A two-helix minibinder against a CATRA system-associated protein

The binder covered a mostly helical surface on its target, a CATRA system-associated protein from Streptomycetaceae. This surface ran from a proline-rich loop along a helix that displayed leucines and alanines among charged side chains, and it took in a neighboring acidic patch.

Target sequence: MAGVDVHVVLTTLENLGGWRMRDDRAWWEVGTALDELRVAVDRDDRDALRAAHRALAFLTPGGARAEPGPAGIPPHLRAQRDLLLNDLAALAAEEAAGDVRHGDSGR

Starting binder, 72 residues: SLREIAEREARLFKEPFPRALPEKYRGINRRAEKKGGPARYTDAEVERKSAEDFAKLYAKFLVDLPAYLAAQ

Here is the predicted structure of the unmutated complex.
């Protein structure tokens, strides 16, 4: 069972909107990880999702190899992130449907 | 650089939006079918819902792009 909790991926993607990176090259690396996430979601491949998420998390500003900087998220990457958020939110909701702890809102 | 900005704009405008948008609803259908149930959305519903999502994302992009470029 090498998969990843979808909520962990959602949290990383939500935080990504506020990342400040050193330069465009650093954002290009983020774009590559987002492409990998896209492929993993389209294939319903949880192992690939885990690997792509790990690659993205490694790029977190102030983390292991990424230095923070002045560059905010480019609009095209924000759009990619938003598309992934929409898909993964649907997946997370489907997984929660077998769990009666939360209904949808309205309560 | 200006060339790098232009390349990012071309990528975003031509590639990520149109091709990626139907995947959300097709994914929902695919997963429902893997569980033995019917597809949740017809092809027409996939297209309509994807167009609605595109309109929202594109409006947001048009608002964000000038501010991003001004901050460069």
């Amino acid at each position: 069972m090498a998969g990843v909790d979808v909520h962990v991926v959602l949290t990383t993607l939500e935080n990504l909107g506020g990342w400040r990176m050193r330069d465009d090259r650093a954002w290009w690396e983020v774009g590559t990880a987002l492409d990998e996430l896209r492929v993993a979601v389209d294939r319903d491949d949880r192992d690939a999702l885990r690997a792509a998420h790990r690659a993205l998390a490694f790029l977190t500003p102030g983390g292991a190899r990424a230095e923070p900087g002045p560059a905010g998220i480019p609009p095209h990457l924000r759009a990619q992130r938003d598309l992934l958020l929409n898909d993964l939110a649907a997946l997370a909701a489907e997984e929660a449907a077998g769990d009666v702890r939360h209904g949808d809102s309205g309560r | 650089s200006l060339r790098e900005i232009a390349e990012r704009e071309a990528r975003l405008f031509k590639e990520p939006f149109p091709r990626a948008l139907p995947e959300k609803y097709r994914g929902i259908n695919r997963r429902a079918e893997k569980k033995g149930g019917p597809a949740r959305y017809t092809d027409a519903e996939v297209e309509r819902k994807s167009a609605e999502d595109f309109a929202k994302l594109y409006a947001k992009f048009l608002v964000d792009l000038p501010a991003y470029l001004a901050a460069q």

All structures and binding effects described here came from computation, not experiment.

In the starting model, the binder's first helix laid Leu21 against target Leu83 and directed Arg30, Arg31 and Lys34 toward target Asp44. Its second helix set Phe61, Leu65 and Tyr68 around target Pro75. Each variant was made by mutating the binder in the best design so far.

L57W, in the second helix, was predicted to bind far worse than the starting design. Leu57 had rested against target Asp82 and Leu83, and with tryptophan there the binder could not be placed reliably. The large indole ring may not have fitted a space that suited leucine.

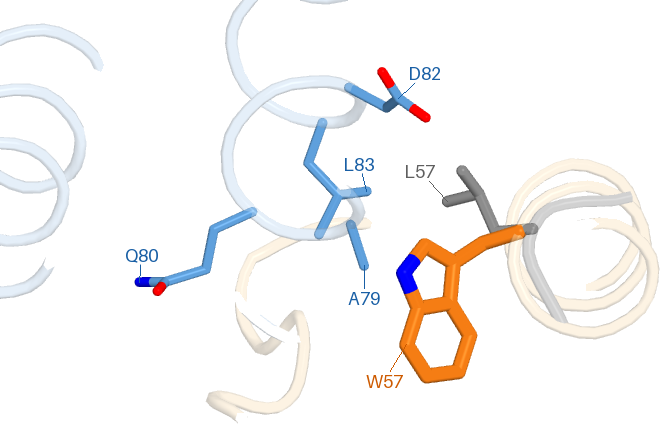
L57W is laid onto the earlier design's pose, with the old side chain in gray, the new one in orange, and target Ala79, Gln80, Asp82 and Leu83 in blue. Each close-up shows one of several predicted models, with close polar atoms joined by dashes; only those that persist from model to model count as bonds in the text.

R8L, in the first helix, scored below the starting design. Arg8 had no steady partner on the target in that model, yet the leucine variant lacked a dependable bound arrangement. Losing a positive charge near an acidic surface could have mattered, but the starting contacts did not explain the result.

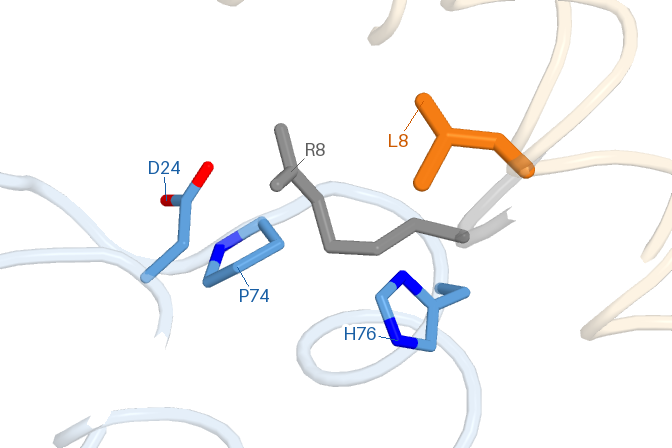
R8L is shown with target Asp24, Pro74 and His76.

D64I was expected to hurt binding greatly. Asp64, in the second helix, had formed a salt bridge with target Arg78, and after the mutation the binder's position became uncertain. Isoleucine cannot pair with a positive charge, so the loss of that bridge was a plausible cause.

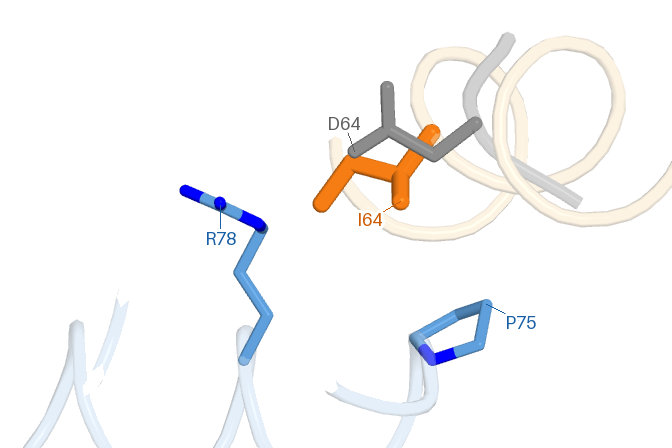
D64I is shown with target Pro75 and Arg78.

D43E, in the second helix, scored far above the starting design and was carried forward as the best design so far. Neither the aspartate nor the glutamate, which is one methylene longer, made steady contact with the target. The binder shifted, however, and its Glu9 gained packing against target Pro75 and His76, plus a hydrogen bond to the His76 backbone. In exchange, binder Glu23 and Ile28 stopped packing against target Asp42 and Ala90, respectively, and binder Lys24 lost a backbone hydrogen bond with target Asp87. The benefit probably came from this new seating, though the contacts did not reveal why the mutation produced it.

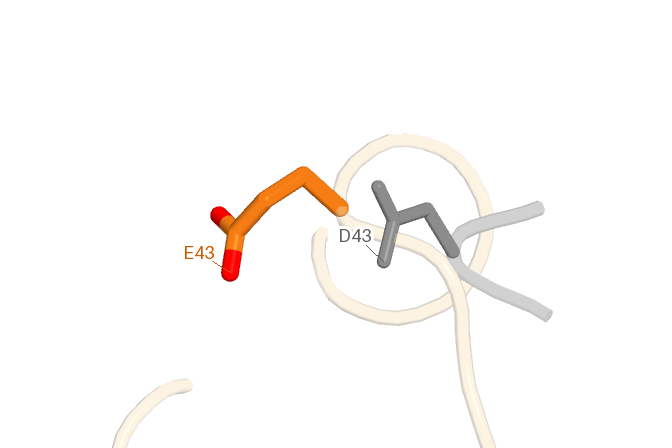
D43E is shown with no target residue close enough to be drawn.

L57W, now made on the D43E background, was predicted to diminish binding sharply. In the shifted arrangement Leu57 lay against target Ala79, and tryptophan again left the complex poorly defined. The same result on both backgrounds suggested that this position had little spare room.

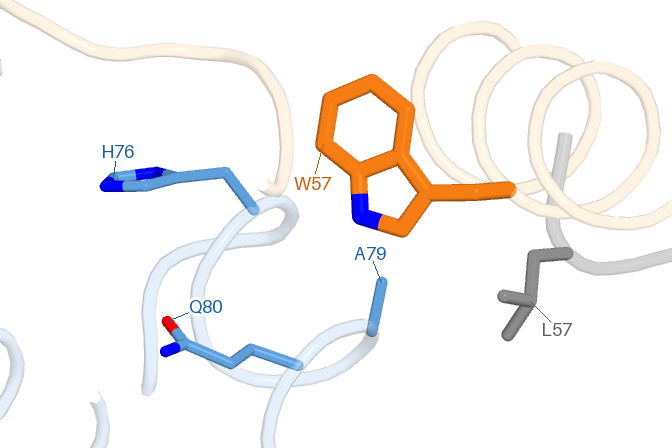
L57W is shown with target His76, Ala79 and Gln80.

E9L, in the first helix, scored far below the best design so far. Glu9 had nestled against target Pro74, Pro75 and His76, hydrogen bonding to both the backbone and the side chain of the histidine. Leucine kept only the packing against His76, and the binder moved. A hydrocarbon side chain cannot accept hydrogen bonds, which probably accounted for much of the loss.

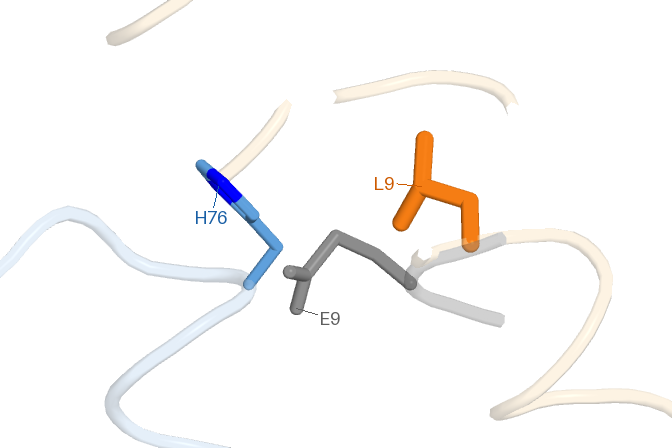
E9L is shown beside target His76, with the old binder laid onto the new pose.

With E9I, the design was predicted to bind much worse. Isoleucine likewise touched only target His76 and made neither of the glutamate's hydrogen bonds. Farther along the helix, binder Lys34 lost its salt bridge to target Asp44. A differently branched hydrophobic group seemed no substitute for the carboxylate.

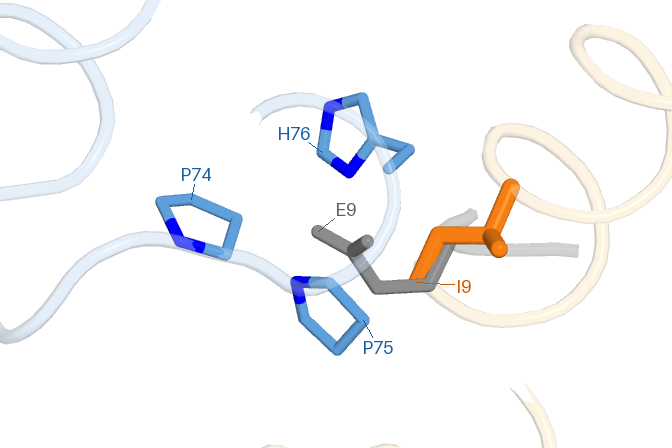
E9I is shown with target Pro74, Pro75 and His76.

F13Y was expected to hurt binding badly. Phe13, in the first helix, had sat against target Ala79, whereas the tyrosine variant had no trustworthy placement. Tyrosine adds only a hydroxyl, so the ring's tip may have occupied a spot too tight or too nonpolar for it.

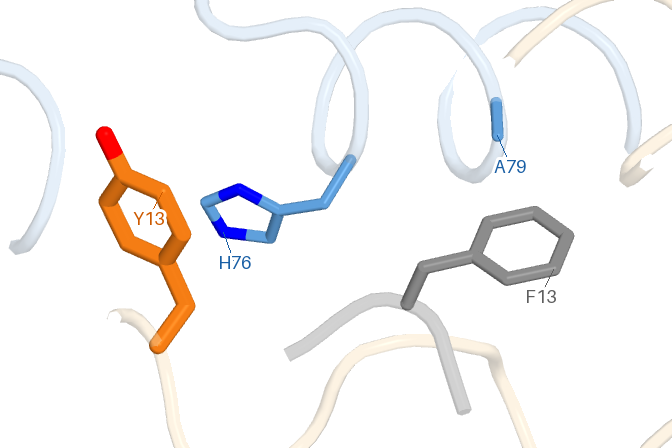
F13Y is laid onto the earlier design's pose beside target His76 and Ala79.

K34F scored far below the D43E design. Lys34, late in the first helix, had made a salt bridge with target Asp44, and phenylalanine left the binding mode unresolved. An aromatic ring presumably had little to offer an acidic loop residue that had been paired with a flexible, positive side chain.

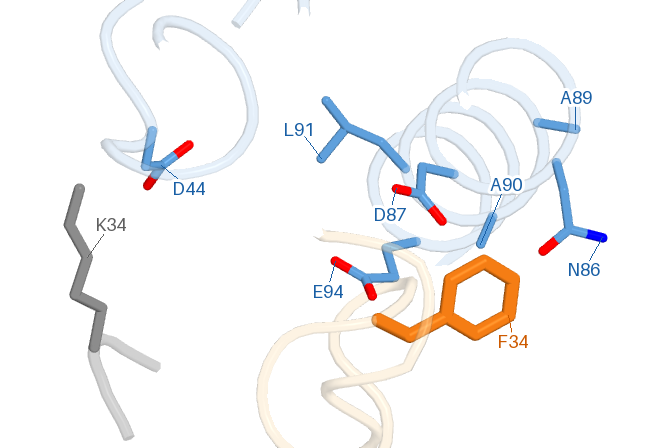
K34F is laid onto the earlier design's pose near target residues including Asp44, Asp87, Ala90, Leu91 and Glu94.

For R8K, the prediction was much worse binding. In the D43E design, binder Arg8 formed a salt bridge with target Asp24, but with lysine no clear bound position emerged. Since the charge was unchanged, arginine's longer reach or its broad, hydrogen-bonding guanidinium group may have been what counted. Leucine, tried earlier, also lacked both.

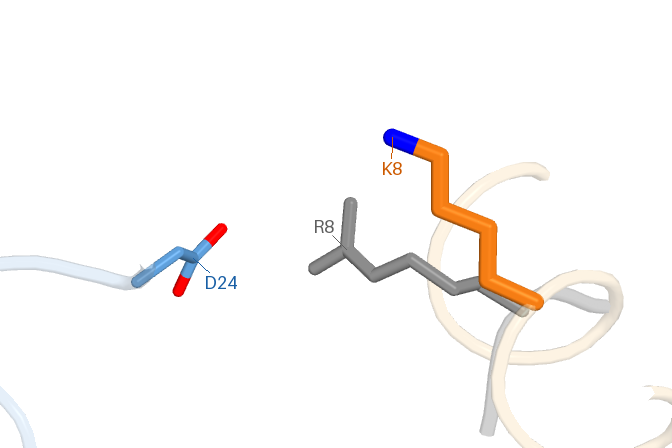
R8K is laid onto the earlier design's pose beside target Asp24.

L21V was predicted to diminish binding greatly. Leu21, midway along the first helix, had packed against target Leu83, which the shorter valine only grazed. Binder Glu9 also lost its contact with target Pro75 and its hydrogen bonds to His76. Shortening one hydrophobic side chain thus appeared to loosen the interface several turns away, and valine's weaker preference for helices may have contributed.

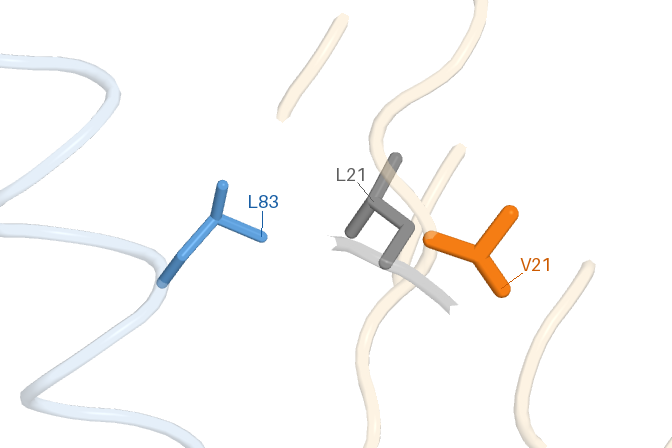
L21V is shown with target Leu83.

F61L, in the second helix, scored far below the best design so far. Leucine still touched target Pro75 and His76, as Phe61 had, but the binder settled differently. Its Ala20 and Arg31 gained packing against target Arg38 and Glu94, respectively, and its Tyr68 gained a hydrogen bond to the backbone of target Gly72. Meanwhile binder Glu9 lost its Pro75 contact and its His76 hydrogen bonds. The new contacts apparently did not make up for those losses, suggesting that the aromatic ring helped hold Glu9 in register.

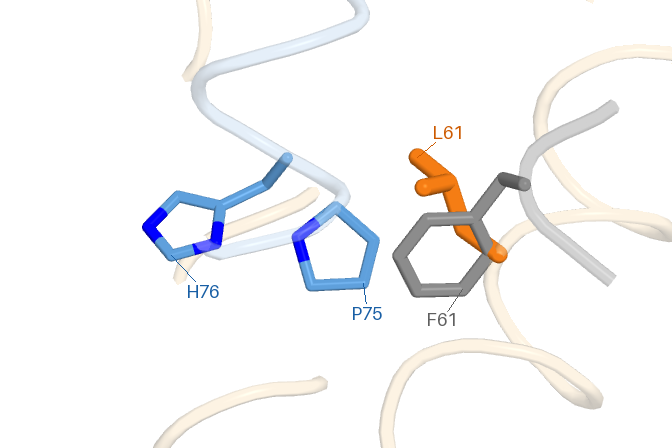
F61L is shown with target Pro75 and His76.

K35P was expected to hurt binding severely. Lys35, near the end of the first helix, had paired with target Glu94, and the proline variant could not be docked with any certainty. Proline removes the charge and lacks the backbone amide hydrogen used in helical bonding, so either effect could have been responsible.

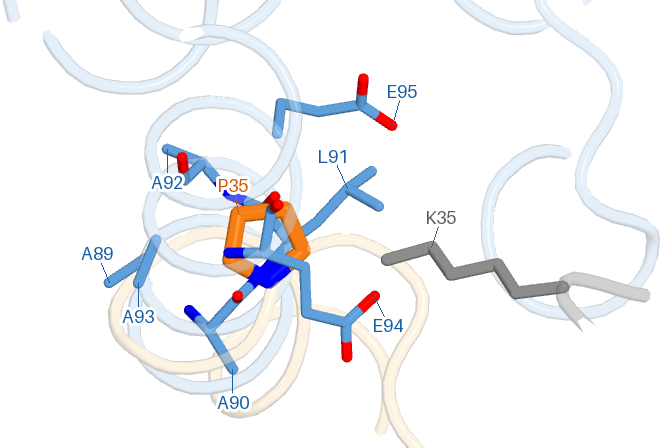
K35P is laid onto the earlier design's pose beside the target stretch from Ala89 to Glu95.

The Y68E variant was predicted to bind far worse. Tyr68, late in the second helix, had covered target Ile73, Pro74 and Pro75, while glutamate gave no well-defined complex. Aromatic rings stack well against prolines, and a charged side chain was probably a poor match for this nonpolar patch.

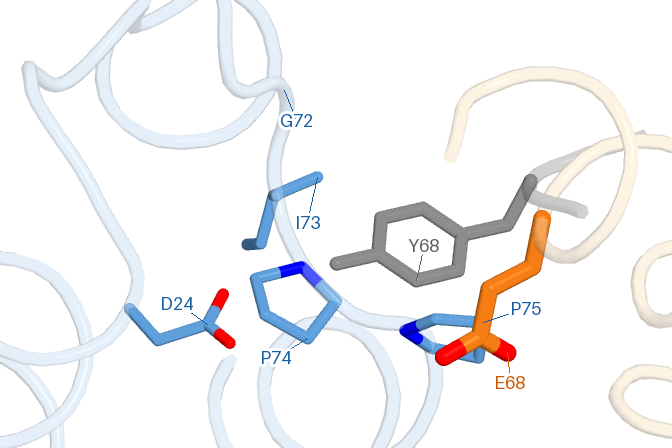
Y68E is laid onto the earlier design's pose near target Asp24, Gly72, Ile73, Pro74 and Pro75.

F17Q scored far below the D43E design. From the first helix, Phe17 had spanned target Ala79, Gln80 and Leu83, and with glutamine the binder's placement was in doubt. A smaller, polar side chain likely could not replace the ring's broad hydrophobic face at the center of the interface.

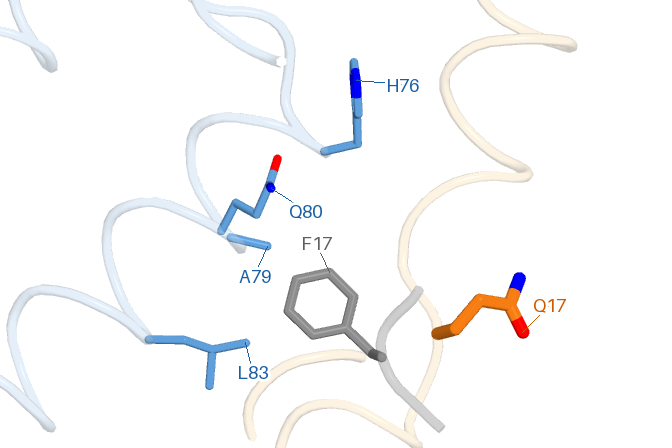
F17Q is shown with target His76, Ala79, Gln80 and Leu83.

E9S was predicted to diminish binding by a wide margin. Where Glu9 had packed against target Pro74, Pro75 and His76 and hydrogen bonded to the histidine, serine yielded no reliable arrangement. Serine is polar but short and uncharged. Taken with the leucine and isoleucine variants, this suggested that the position needed glutamate's combination of reach and a carboxylate.

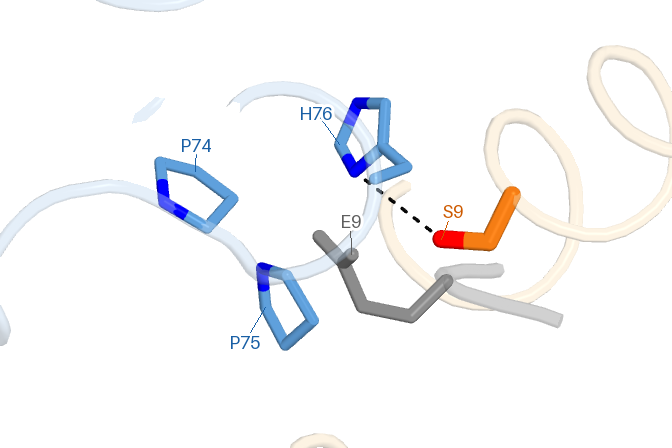
E9S is shown with target Pro74, Pro75 and His76.

K24R, in the first helix, was predicted to boost binding and became the best design so far. Lys24 had packed against target Leu83 and Asp87 and formed a salt bridge with the aspartate. Arginine kept the bridge and the Leu83 contact, while trading the packing against Asp87 for packing against target Arg38. This brought like charges close together, but flat guanidinium groups can stack, and the new contact may have outweighed the repulsion.

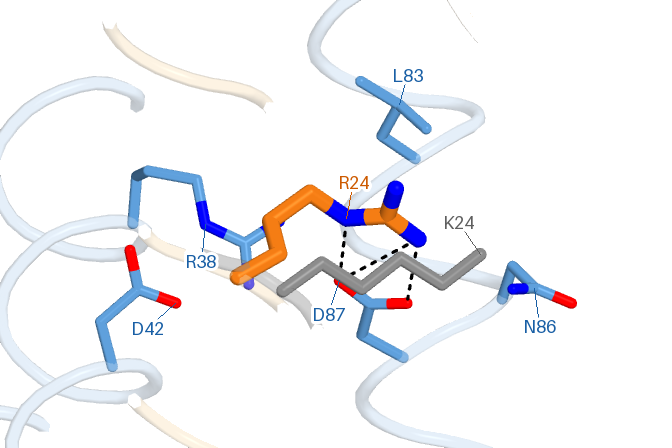
K24R is shown with target Arg38, Asp42, Leu83, Asn86 and Asp87.

The best design overall was K24R+D43E. It was predicted to bind far better than the starting design, and its interface was modelled with confidence.

Final sequence: SLREIAEREARLFKEPFPRALPERYRGINRRAEKKGGPARYTEAEVERKSAEDFAKLYAKFLVDLPAYLAAQ

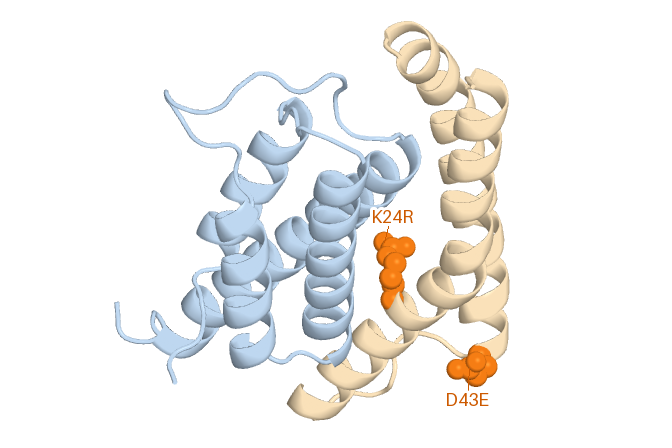
The whole final complex is shown with the target in pale blue, the binder in pale orange and the K24R+D43E side chains as orange spheres.

The predictions favored a binder with a closely fitted hydrophobic center. Binder Phe13, Phe17, Leu21 and Leu57 covered the target helix around Ala79 and Leu83, while the aromatic rings of binder Phe61 and Tyr68 covered the target stretch from Ile73 to His76. Beside them, the models preferred glutamate at binder position 9, hydrogen bonded to target His76. That contact appeared with glutamate at binder position 43, which itself lay outside the interface.

Around this center, the predictions favored complementary charges: binder Arg8 with target Asp24, Arg24 with target Asp87, Lys34 with target Asp44, Lys35 with target Glu94, and Asp64 with target Arg78. Arginine scored above lysine at both positions 8 and 24. The binder changes to avoid, according to these models, were tryptophan at 57, smaller side chains at 21 and 61, added polarity at 13, 17 and 68, hydrophobic or short replacements at 9, and uncharged residues in place of the salt bridges, including proline at 35.